The target was a phage tail protein with the sequence: MSKNIRNLALATMSGFRHKTVDVPEWEGTTVVLREPSAEAWLRWQEIVKTGDDDTPLSVAERARRNLEADVELFIDVLCDTGMQPVFSADDREQVLAVYGPVHARLLRQSLELITDAEVIKKK

The starting nanobody, numbered sequentially along its chain, was: EVQLVESGGGLVQPGRSLTLSCAASGFSIINMSMGWYRQAPGKQRELVAAILGYWTLYADSVKGRFTISRDNAKNSIYLQMNSLRPEDTALYYCAAISIYTSEKYWGQGTQVTVSS

Folding the sequences together gives this model.
């Protein structure tokens, strides 16, 4: 029995939840959605805190801020079938420019990985 | 009907401990970035600690002294504050930010006063 707990615990991305999905709108392309990293959550948190001071954001400013925050999570969670990131931080502006319903759906599925784990503790 | 209700504040001597609690109703904290913020007189509100899933974040000024935790079954978060200092004196707010919508919800705050 050469089960190697050490190798499993040290594997890159060990412990990150993920799931494989097909994207019909992208010619049926298969992608892997991963839960957000801590670094992505920290960047998201920094963006969403904007407007906590005495000068609240307008509706349009709030919508833009929230979109930018979503993009930070989205570029973190989208991987190819080899678990390699599709995007990097250099792609932020391009992704922001085209971000739409398919991207939002995929991000929600990634975020559900967090929620599903918290709900499934019994039953 | 969304509510966040903080409790556990009070007057304590330097070096002592307090535990703050925040009970949420009208929504589930599971899909929220939950956090503790504080505001001292004349200062801006600042993040003290945040938690999402198993990820935690602390302000540098409280690292090693404060611990945020959550109990999903009680729909609550907590802040264990150890080795309290006079500069920790502030009104402490519980906050929830939806990871889906970025909508923010605030409690009314609980006062912590650290004084001889």
């Amino acid at each position: 029995m050469s089960k190697n707990i050490r190798n499993l615990a040290l594997a890159t991305m060990s412990g990150f939840r993920h799931k494989t999905v097909d994207v019909p709108e992208w010619e049926g392309t298969t992608v892997v959605l991963r839960e957000p990293s801590a670094e992505a959550w920290l960047r998201w948190q920094e963006i969403v805190k904007t407007g906590d001071d005495d000068t609240p954001l307008s509706v349009a400013e709030r919508a833009r801020r929230n979109l930018e925050a979503d993009v930070e999570l989205f570029i973190d969670v989208l991987c190819d079938t080899g678990m390699q990131p599709v995007f990097s931080a250099d792609d932020r502006e391009q992704v922001l420019a085209v971000y739409g319903p398919v991207h939002a759906r995929l991000l929600r599925q990634s975020l559900e990985l967090i929620t599903d784990a918290e709900v499934i503790k019994k039953k | 009907e969304v509510q966040l209700v903080e409790s556990g504040g009070g007057l304590v001597q330097p070096g002592r401990s307090l535990t703050l609690s925040c009970a949420a109703s009208g929504f589930s904290i599971i899909n929220m970035s939950m956090g503790w913020y504080r505001q001292a007189p004349g200062k801006q509100r600042e993040l003290v600690a945040a938690i999402l899933g198993y990820w935690t974040l602390y302000a540098d000024s409280v690292k090693g002294r404060f611990t945020i935790s959550r109990d999903n079954a009680k729909n609550s978060i907590y802040l264990q504050m150890n080795s309290l200092r006079p500069e920790d004196t502030a009104l402490y707010y519980c906050a929830a930010i939806s990871i889906y919508t970025s909508e923010k919800y605030w409690g009314q705050g609980t006062q912590v006063t650290v004084s001889s």

All structures and binding effects described here were predicted by computation, and none was measured in a laboratory.

## Position 104: glutamine

By the model's reckoning, the K104Q mutant was a weaker binder than the parent sequence, meaning the best design up to that point. Lys104, in the binder's CDR3 loop, had formed a salt bridge with target Asp52 and hydrogen bonds to the backbone of Val48 and Lys49. Glutamine kept only the bond to Val48. The lost interactions apparently outweighed any relief from removing a positive charge near target Arg65.

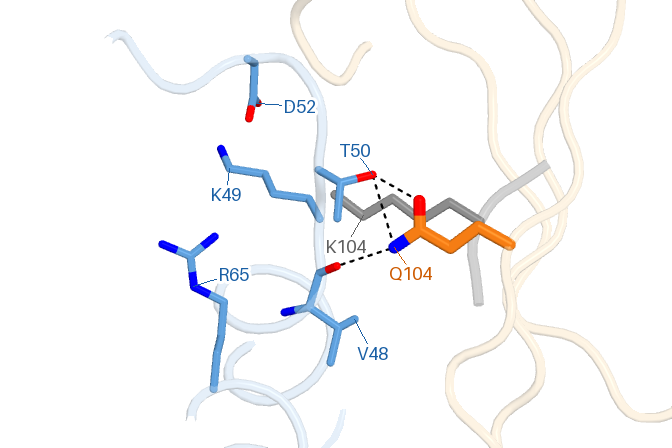
K104Q beside target Val48, Lys49, Asp52 and Arg65, with the old side chain gray, the new one orange and target residues blue. Only one of the repeated predictions is pictured each time, with dashes for its possible hydrogen bonds; the text follows the consensus of the predictions, so the two can differ.

## Position 55: isoleucine

It would seem from the prediction that W55I left affinity lower. In CDR2, Trp55 had spread across target Phe16, Ser37, Ala38 and Trp41, whereas isoleucine reached only Trp41. Elsewhere in the binder, Ser33 gained contact with target Trp41, and Tyr100 lost touch with target Leu111.

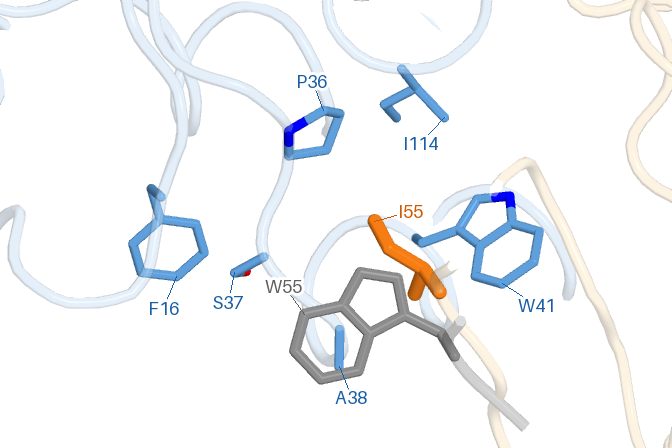
W55I with target Phe16, Ser37, Ala38 and Trp41.

## Position 100: valine

If Y100V were made, binding would be expected to suffer. Tyr100 of CDR3 had rested against Arg108 and Leu111 on a target helix, and the mutant could not be placed reliably. Valine was probably too short to cover the same surface.

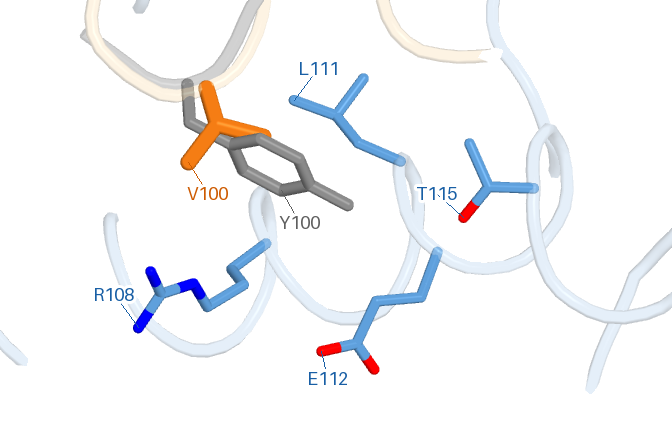
Y100V with target Arg108, Leu111, Glu112 and Thr115.

## Position 97: leucine

The model rated I97L a far weaker binder than the parent sequence. Ile97 of CDR3 had fitted against target Trp44 and Val48, but with leucine no dependable complex emerged. The two side chains are equal in size and differ in where they branch, which suggested that this hydrophobic patch selects for shape.

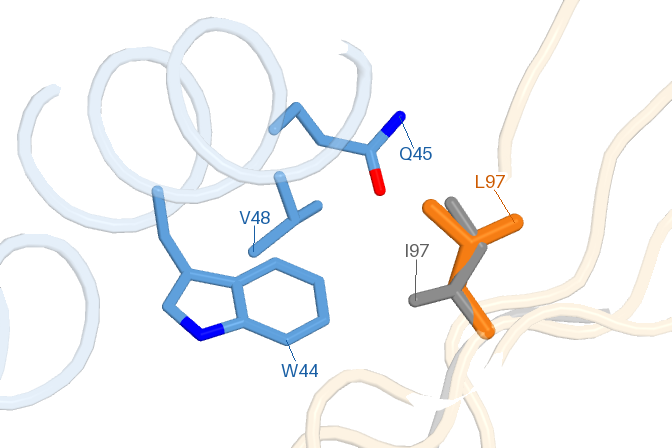
I97L with target Trp44, Gln45 and Val48.

## Position 55: valine

W55V appeared to leave predicted affinity much lower. It removed the binder's indole ring from target Phe16, Ser37, Ala38 and Trp41, and the binding geometry became uncertain. Valine, like isoleucine, branches next to the backbone, a shape this CDR2 position may have tolerated poorly.

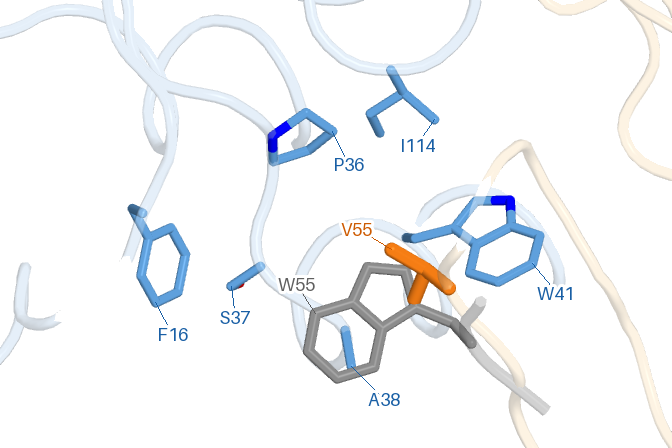
W55V with target Phe16, Ser37, Ala38 and Trp41.

## Position 102: asparagine

Were S102N made, binding would probably improve, according to the model. Ser102 of CDR3 had simply leaned on target Asn66. Asparagine kept that contact, reached Val48, and formed hydrogen bonds to Trp44, Asp70 and the Asn66 backbone. Its amide, both donor and acceptor, seemed well matched to these polar groups. Binder Lys104 also gained a bond to the backbone of target Thr50. S102N entered the parent sequence.

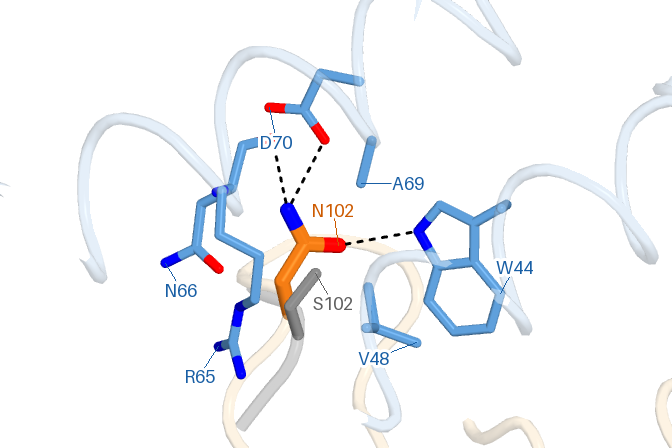
S102N with target Trp44, Val48, Asn66 and Asp70.

## Positions 100 and 102

By the model's estimate, Y100I+N102Q bound far more weakly than the parent sequence. The edits took the binder's aromatic ring away from target Arg108, Leu111 and Glu112 and lengthened the side chain that had bonded to Trp44 and Asp70. No convincing arrangement was found for the mutant, and either edit or both could have been responsible.

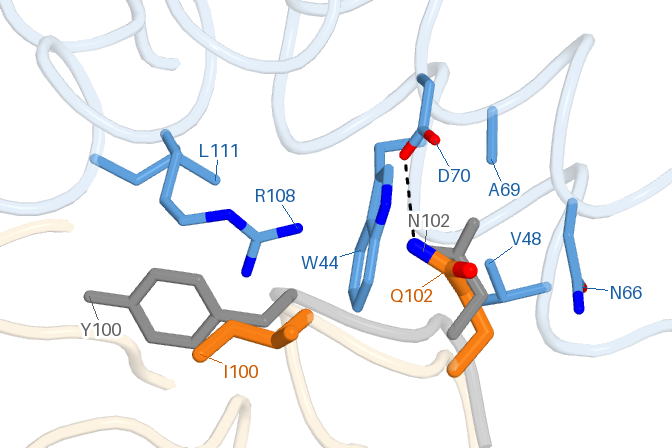
Y100I+N102Q with target Trp44, Asn66, Asp70, Arg108 and Leu111.

## Position 97: phenylalanine

It would seem that I97F left computed affinity far lower. As with leucine, replacing the binder's isoleucine beside target Trp44 and Val48 left the complex poorly defined. The rigid ring may have been too bulky, a further sign that hydrophobicity alone was insufficient here.

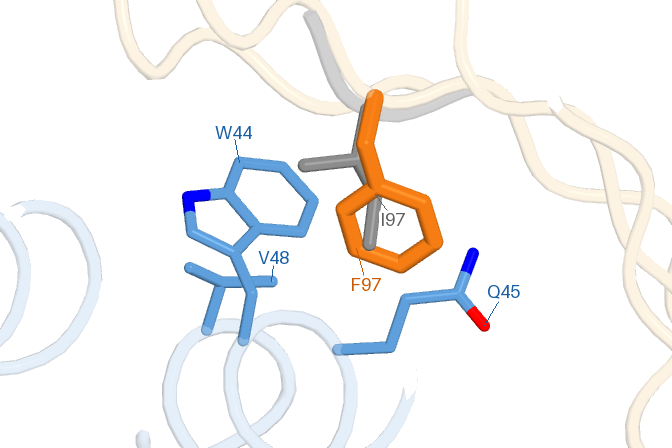
I97F with target Trp44, Gln45 and Val48.

## Position 55: asparagine

If W55N were made, stronger binding would be expected. In this parent sequence, Trp55 lay against only target Ala38 and Trp41, and asparagine preserved both contacts. Hydrogen bonds from binder Tyr54 to target Glu35 and from binder Lys104 to target Thr50 disappeared, so the contacts did not explain the gain. Asparagine readily adopts turn conformations and perhaps suited the loop better than isoleucine or valine had. W55N was carried forward.

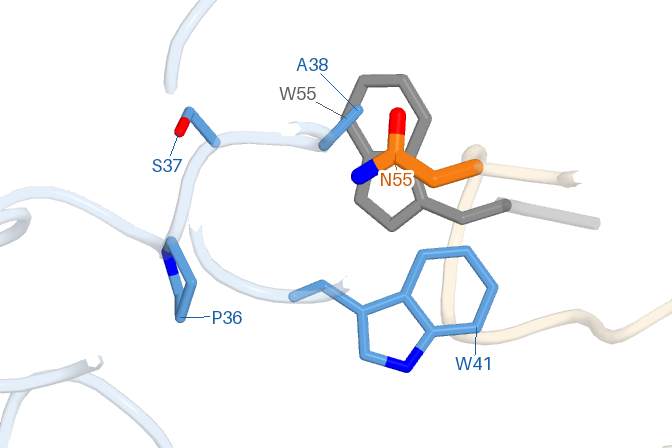
W55N with target Pro36, Ser37, Ala38 and Trp41.

## Position 100: phenylalanine

As the model judged it, Y100F was a much weaker binder than the parent sequence. Binder Tyr100 had lain along target Arg108, Leu111 and Thr115, hydrogen-bonding to the last. Without the hydroxyl, the mutant had no trustworthy placement. Losing that bond may have contributed, although the effect was large for so small an edit.

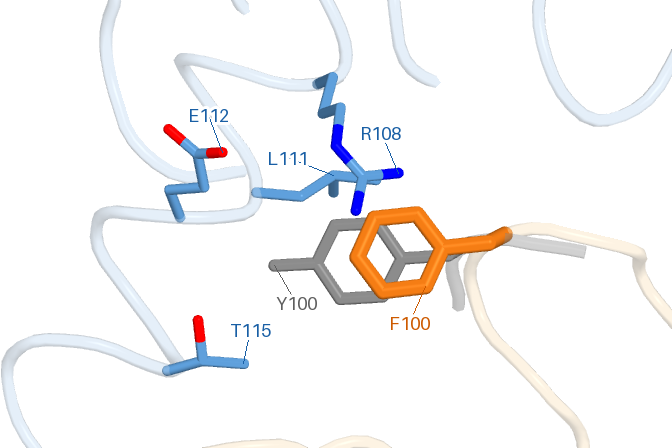
Y100F laid onto the earlier design's pose, with target Arg108, Leu111, Glu112 and Thr115.

## Position 31: tyrosine

N31Y seemed to leave predicted affinity about where it was. Asn31 of CDR1 had only grazed target Thr115, whereas tyrosine settled against it, and binder Asn102 gained packing against target Trp44. The added contact brought no evident benefit, and the edit was not kept.

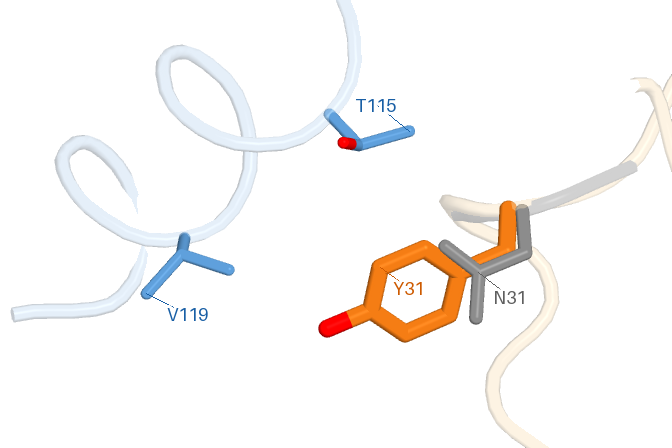
N31Y with target Thr115 and Val119.

## Position 54: arginine

With Y54R, the model indicated, binding would probably be improved. Tyr54 of CDR2 had been hydrogen-bonded to target Arg17. Arginine lay alongside that residue, bonded to the backbone of Gly15 and formed a salt bridge with Glu35. These gains on the target's loops plausibly outweighed both repulsion from Arg17 and the loss of contact between binder Asn55 and target Ala38. Y54R joined the parent sequence.

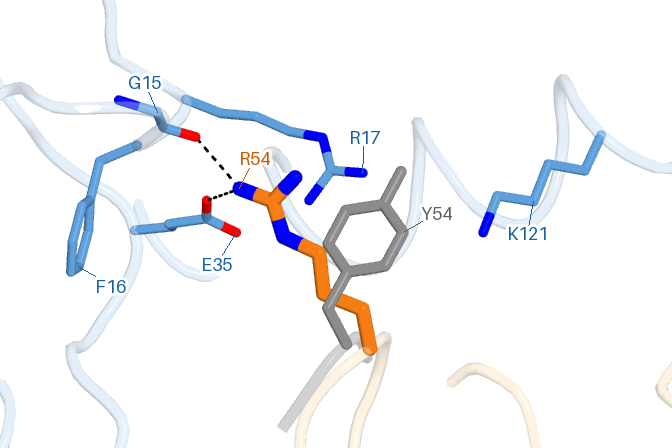
Y54R with target Gly15, Arg17 and Glu35.

## Positions 53 and 99

By the model's reckoning, G53K+I99V was a far weaker binder than the parent sequence. In CDR2, Gly53 had scarcely met the target, while lysine contacted Ile114 and bonded to its backbone. In CDR3, shortening Ile99 preserved contact with target Trp44 but gave up Leu111. Binder Ile30 also parted from target Thr115 and Glu118, and binder Leu52 from target Ile114. Looser packing along this helical stretch was a likely cause, though neither edit was tested alone.

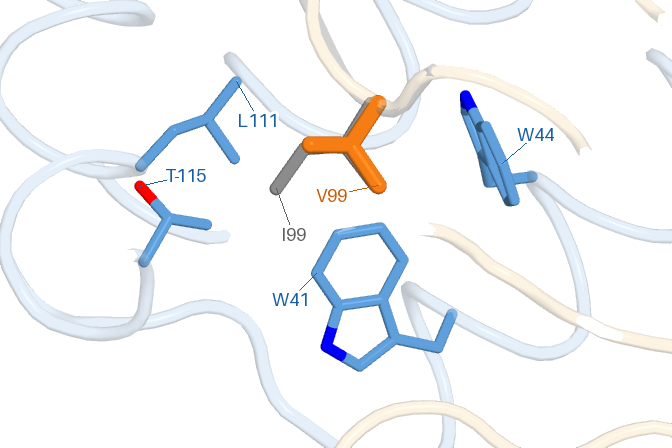
I99V with target Trp41, Trp44, Leu111 and Thr115.

## Position 100: phenylalanine with Arg54 present

It would seem that Y100F, in this background, left modelled affinity about unchanged. The binder lost its hydrogen bonds to target Thr115 and the Glu112 backbone, but the ring lay against Arg108, Leu111, Glu112 and Thr115. The hydroxyl was therefore not always needed. Perhaps the anchoring from binder Arg54, absent in the earlier test, made its loss tolerable. Tyr100 was retained.

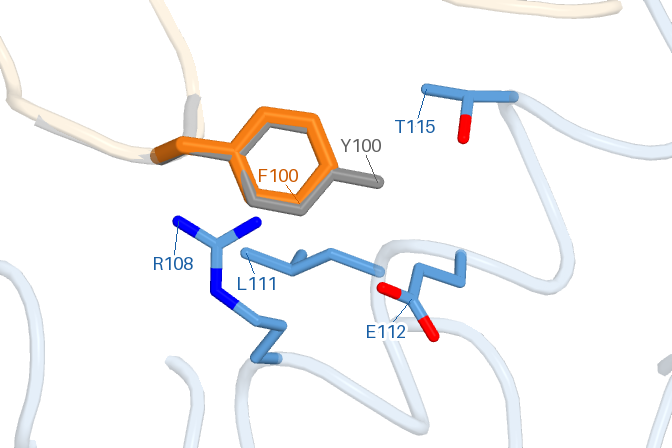
Y100F with target Arg108, Leu111, Glu112 and Thr115.

## Positions 52 and 57

If L52D+L57D were made, binding would be expected to be severely compromised. Both CDR2 leucines had touched target Trp41, with Leu52 also reaching target Ile114 and Leu57 reaching target Leu42. The mutant found no well-defined position on the target. Burying short carboxylates against this nonpolar surface would presumably be costly, but the share of each edit was unknown.

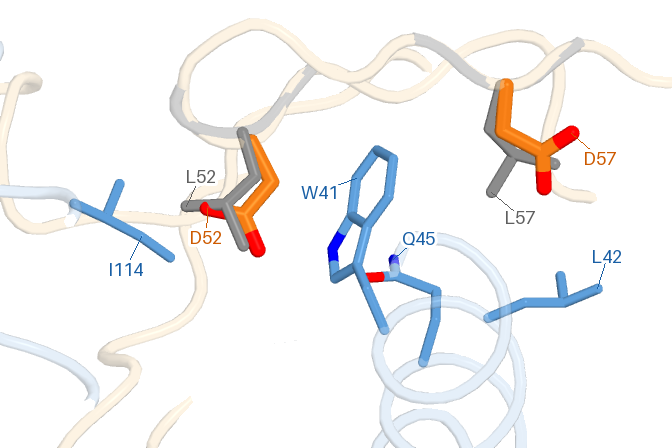
L52D+L57D laid onto the earlier design's pose, with target Trp41, Leu42, Gln45 and Ile114.

## Position 102: lysine

The model rated N102K about as good a binder as the parent sequence. Lysine traded the asparagine's hydrogen bonds for a salt bridge with target Asp70 and lay against Trp44 and Asn66. Binder Asn55 regained target Ala38, while binder Tyr100 lost its bond to the target's Glu112 backbone. The exchanges appeared to balance, and Asn102 stayed.

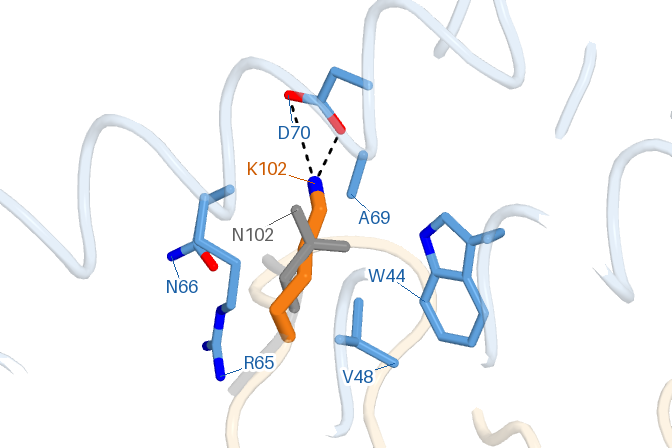
N102K with target Trp44, Asn66 and Asp70.

## Positions 31 and 57

N31S+L57K appeared to leave predicted affinity higher. In CDR1, serine brushed target Thr115 as lightly as asparagine had. In CDR2, lysine kept the leucine's contacts with target Trp41 and Leu42, probably because its long hydrocarbon stem can pack while its charge stays in water. Target Gln45 gained contact with binder Ile97 but lost its hydrogen bond to framework Tyr37, and binder Ile30 left target Thr115. These shifts did not clearly explain the gain, and neither edit could be credited alone. Both were kept.

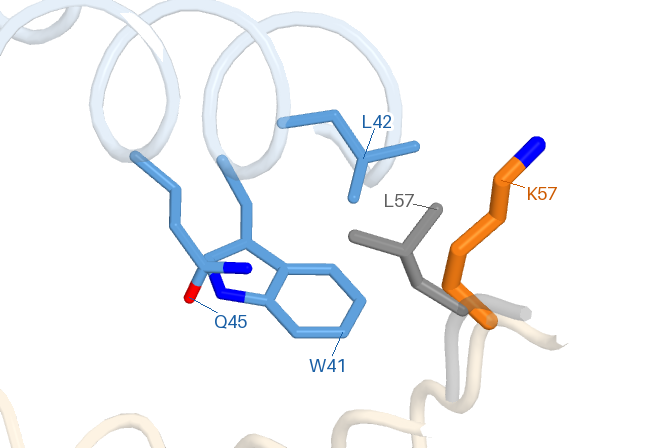
L57K with target Trp41, Leu42 and Gln45.

## Positions 52 and 98

Were L52N+S98D made, binding would probably be greatly weakened, by the model's account. Binder Leu52 had bridged target Trp41 and Ile114, while Ser98 of CDR3 had only skimmed target Trp44. Neither replacement held a consistent contact, and the nanobody sat differently on the target. Loss of the hydrophobic bridge was a plausible cause, although the new charge might also have contributed.

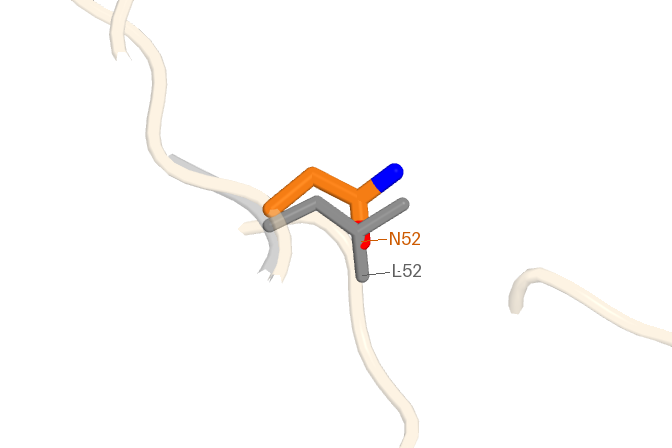
L52N with the old binder laid onto the new pose and no target residue near enough to be drawn.

## What the predictions favored

The best design carried N31S+Y54R+W55N+L57K+S102N and was predicted to bind far better than the starting nanobody.

Its sequence was: EVQLVESGGGLVQPGRSLTLSCAASGFSIISMSMGWYRQAPGKQRELVAAILGRNTKYADSVKGRFTISRDNAKNSIYLQMNSLRPEDTALYYCAAISIYTNEKYWGQGTQVTVSS

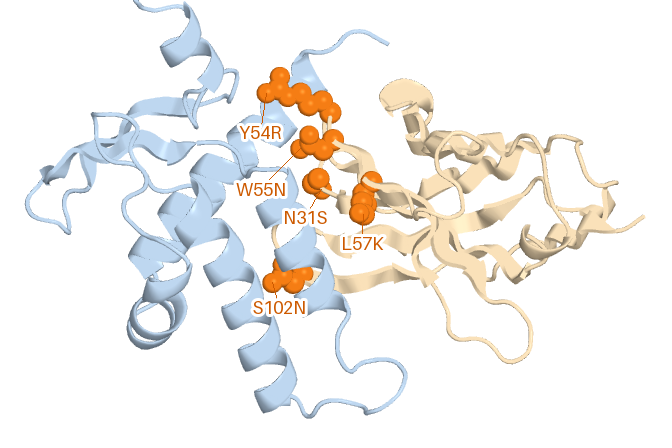
The whole final complex, with the target pale blue, the binder pale orange and side chains that differ from the start as orange spheres.

The predictions favored a closely fitted nonpolar center over target Trp41, Trp44, Val48, Leu111 and Ile114. On the binder, this meant isoleucine at 97 and an aromatic ring at 100, with tyrosine more dependable than phenylalanine. Leu52 and Ile99 also appeared worth keeping, although they were changed only in double mutants.

Around that center, the preferred binder side chains had specific polar partners: Asn102 with target Trp44, Asn66 and Asp70, Arg54 with target Glu35, and Lys104 with target Asp52. Lysine served about equally well at 102, asparagine did best at 55, and lysine was accommodated at 57 alongside serine at 31.

The predictions argued against leucine or phenylalanine at binder position 97, isoleucine or valine at 55, a small aliphatic residue at 100 and glutamine at 104. They also disfavored both paired edits that replaced Leu52 with a short polar residue and brought negative charge near the target's tryptophans.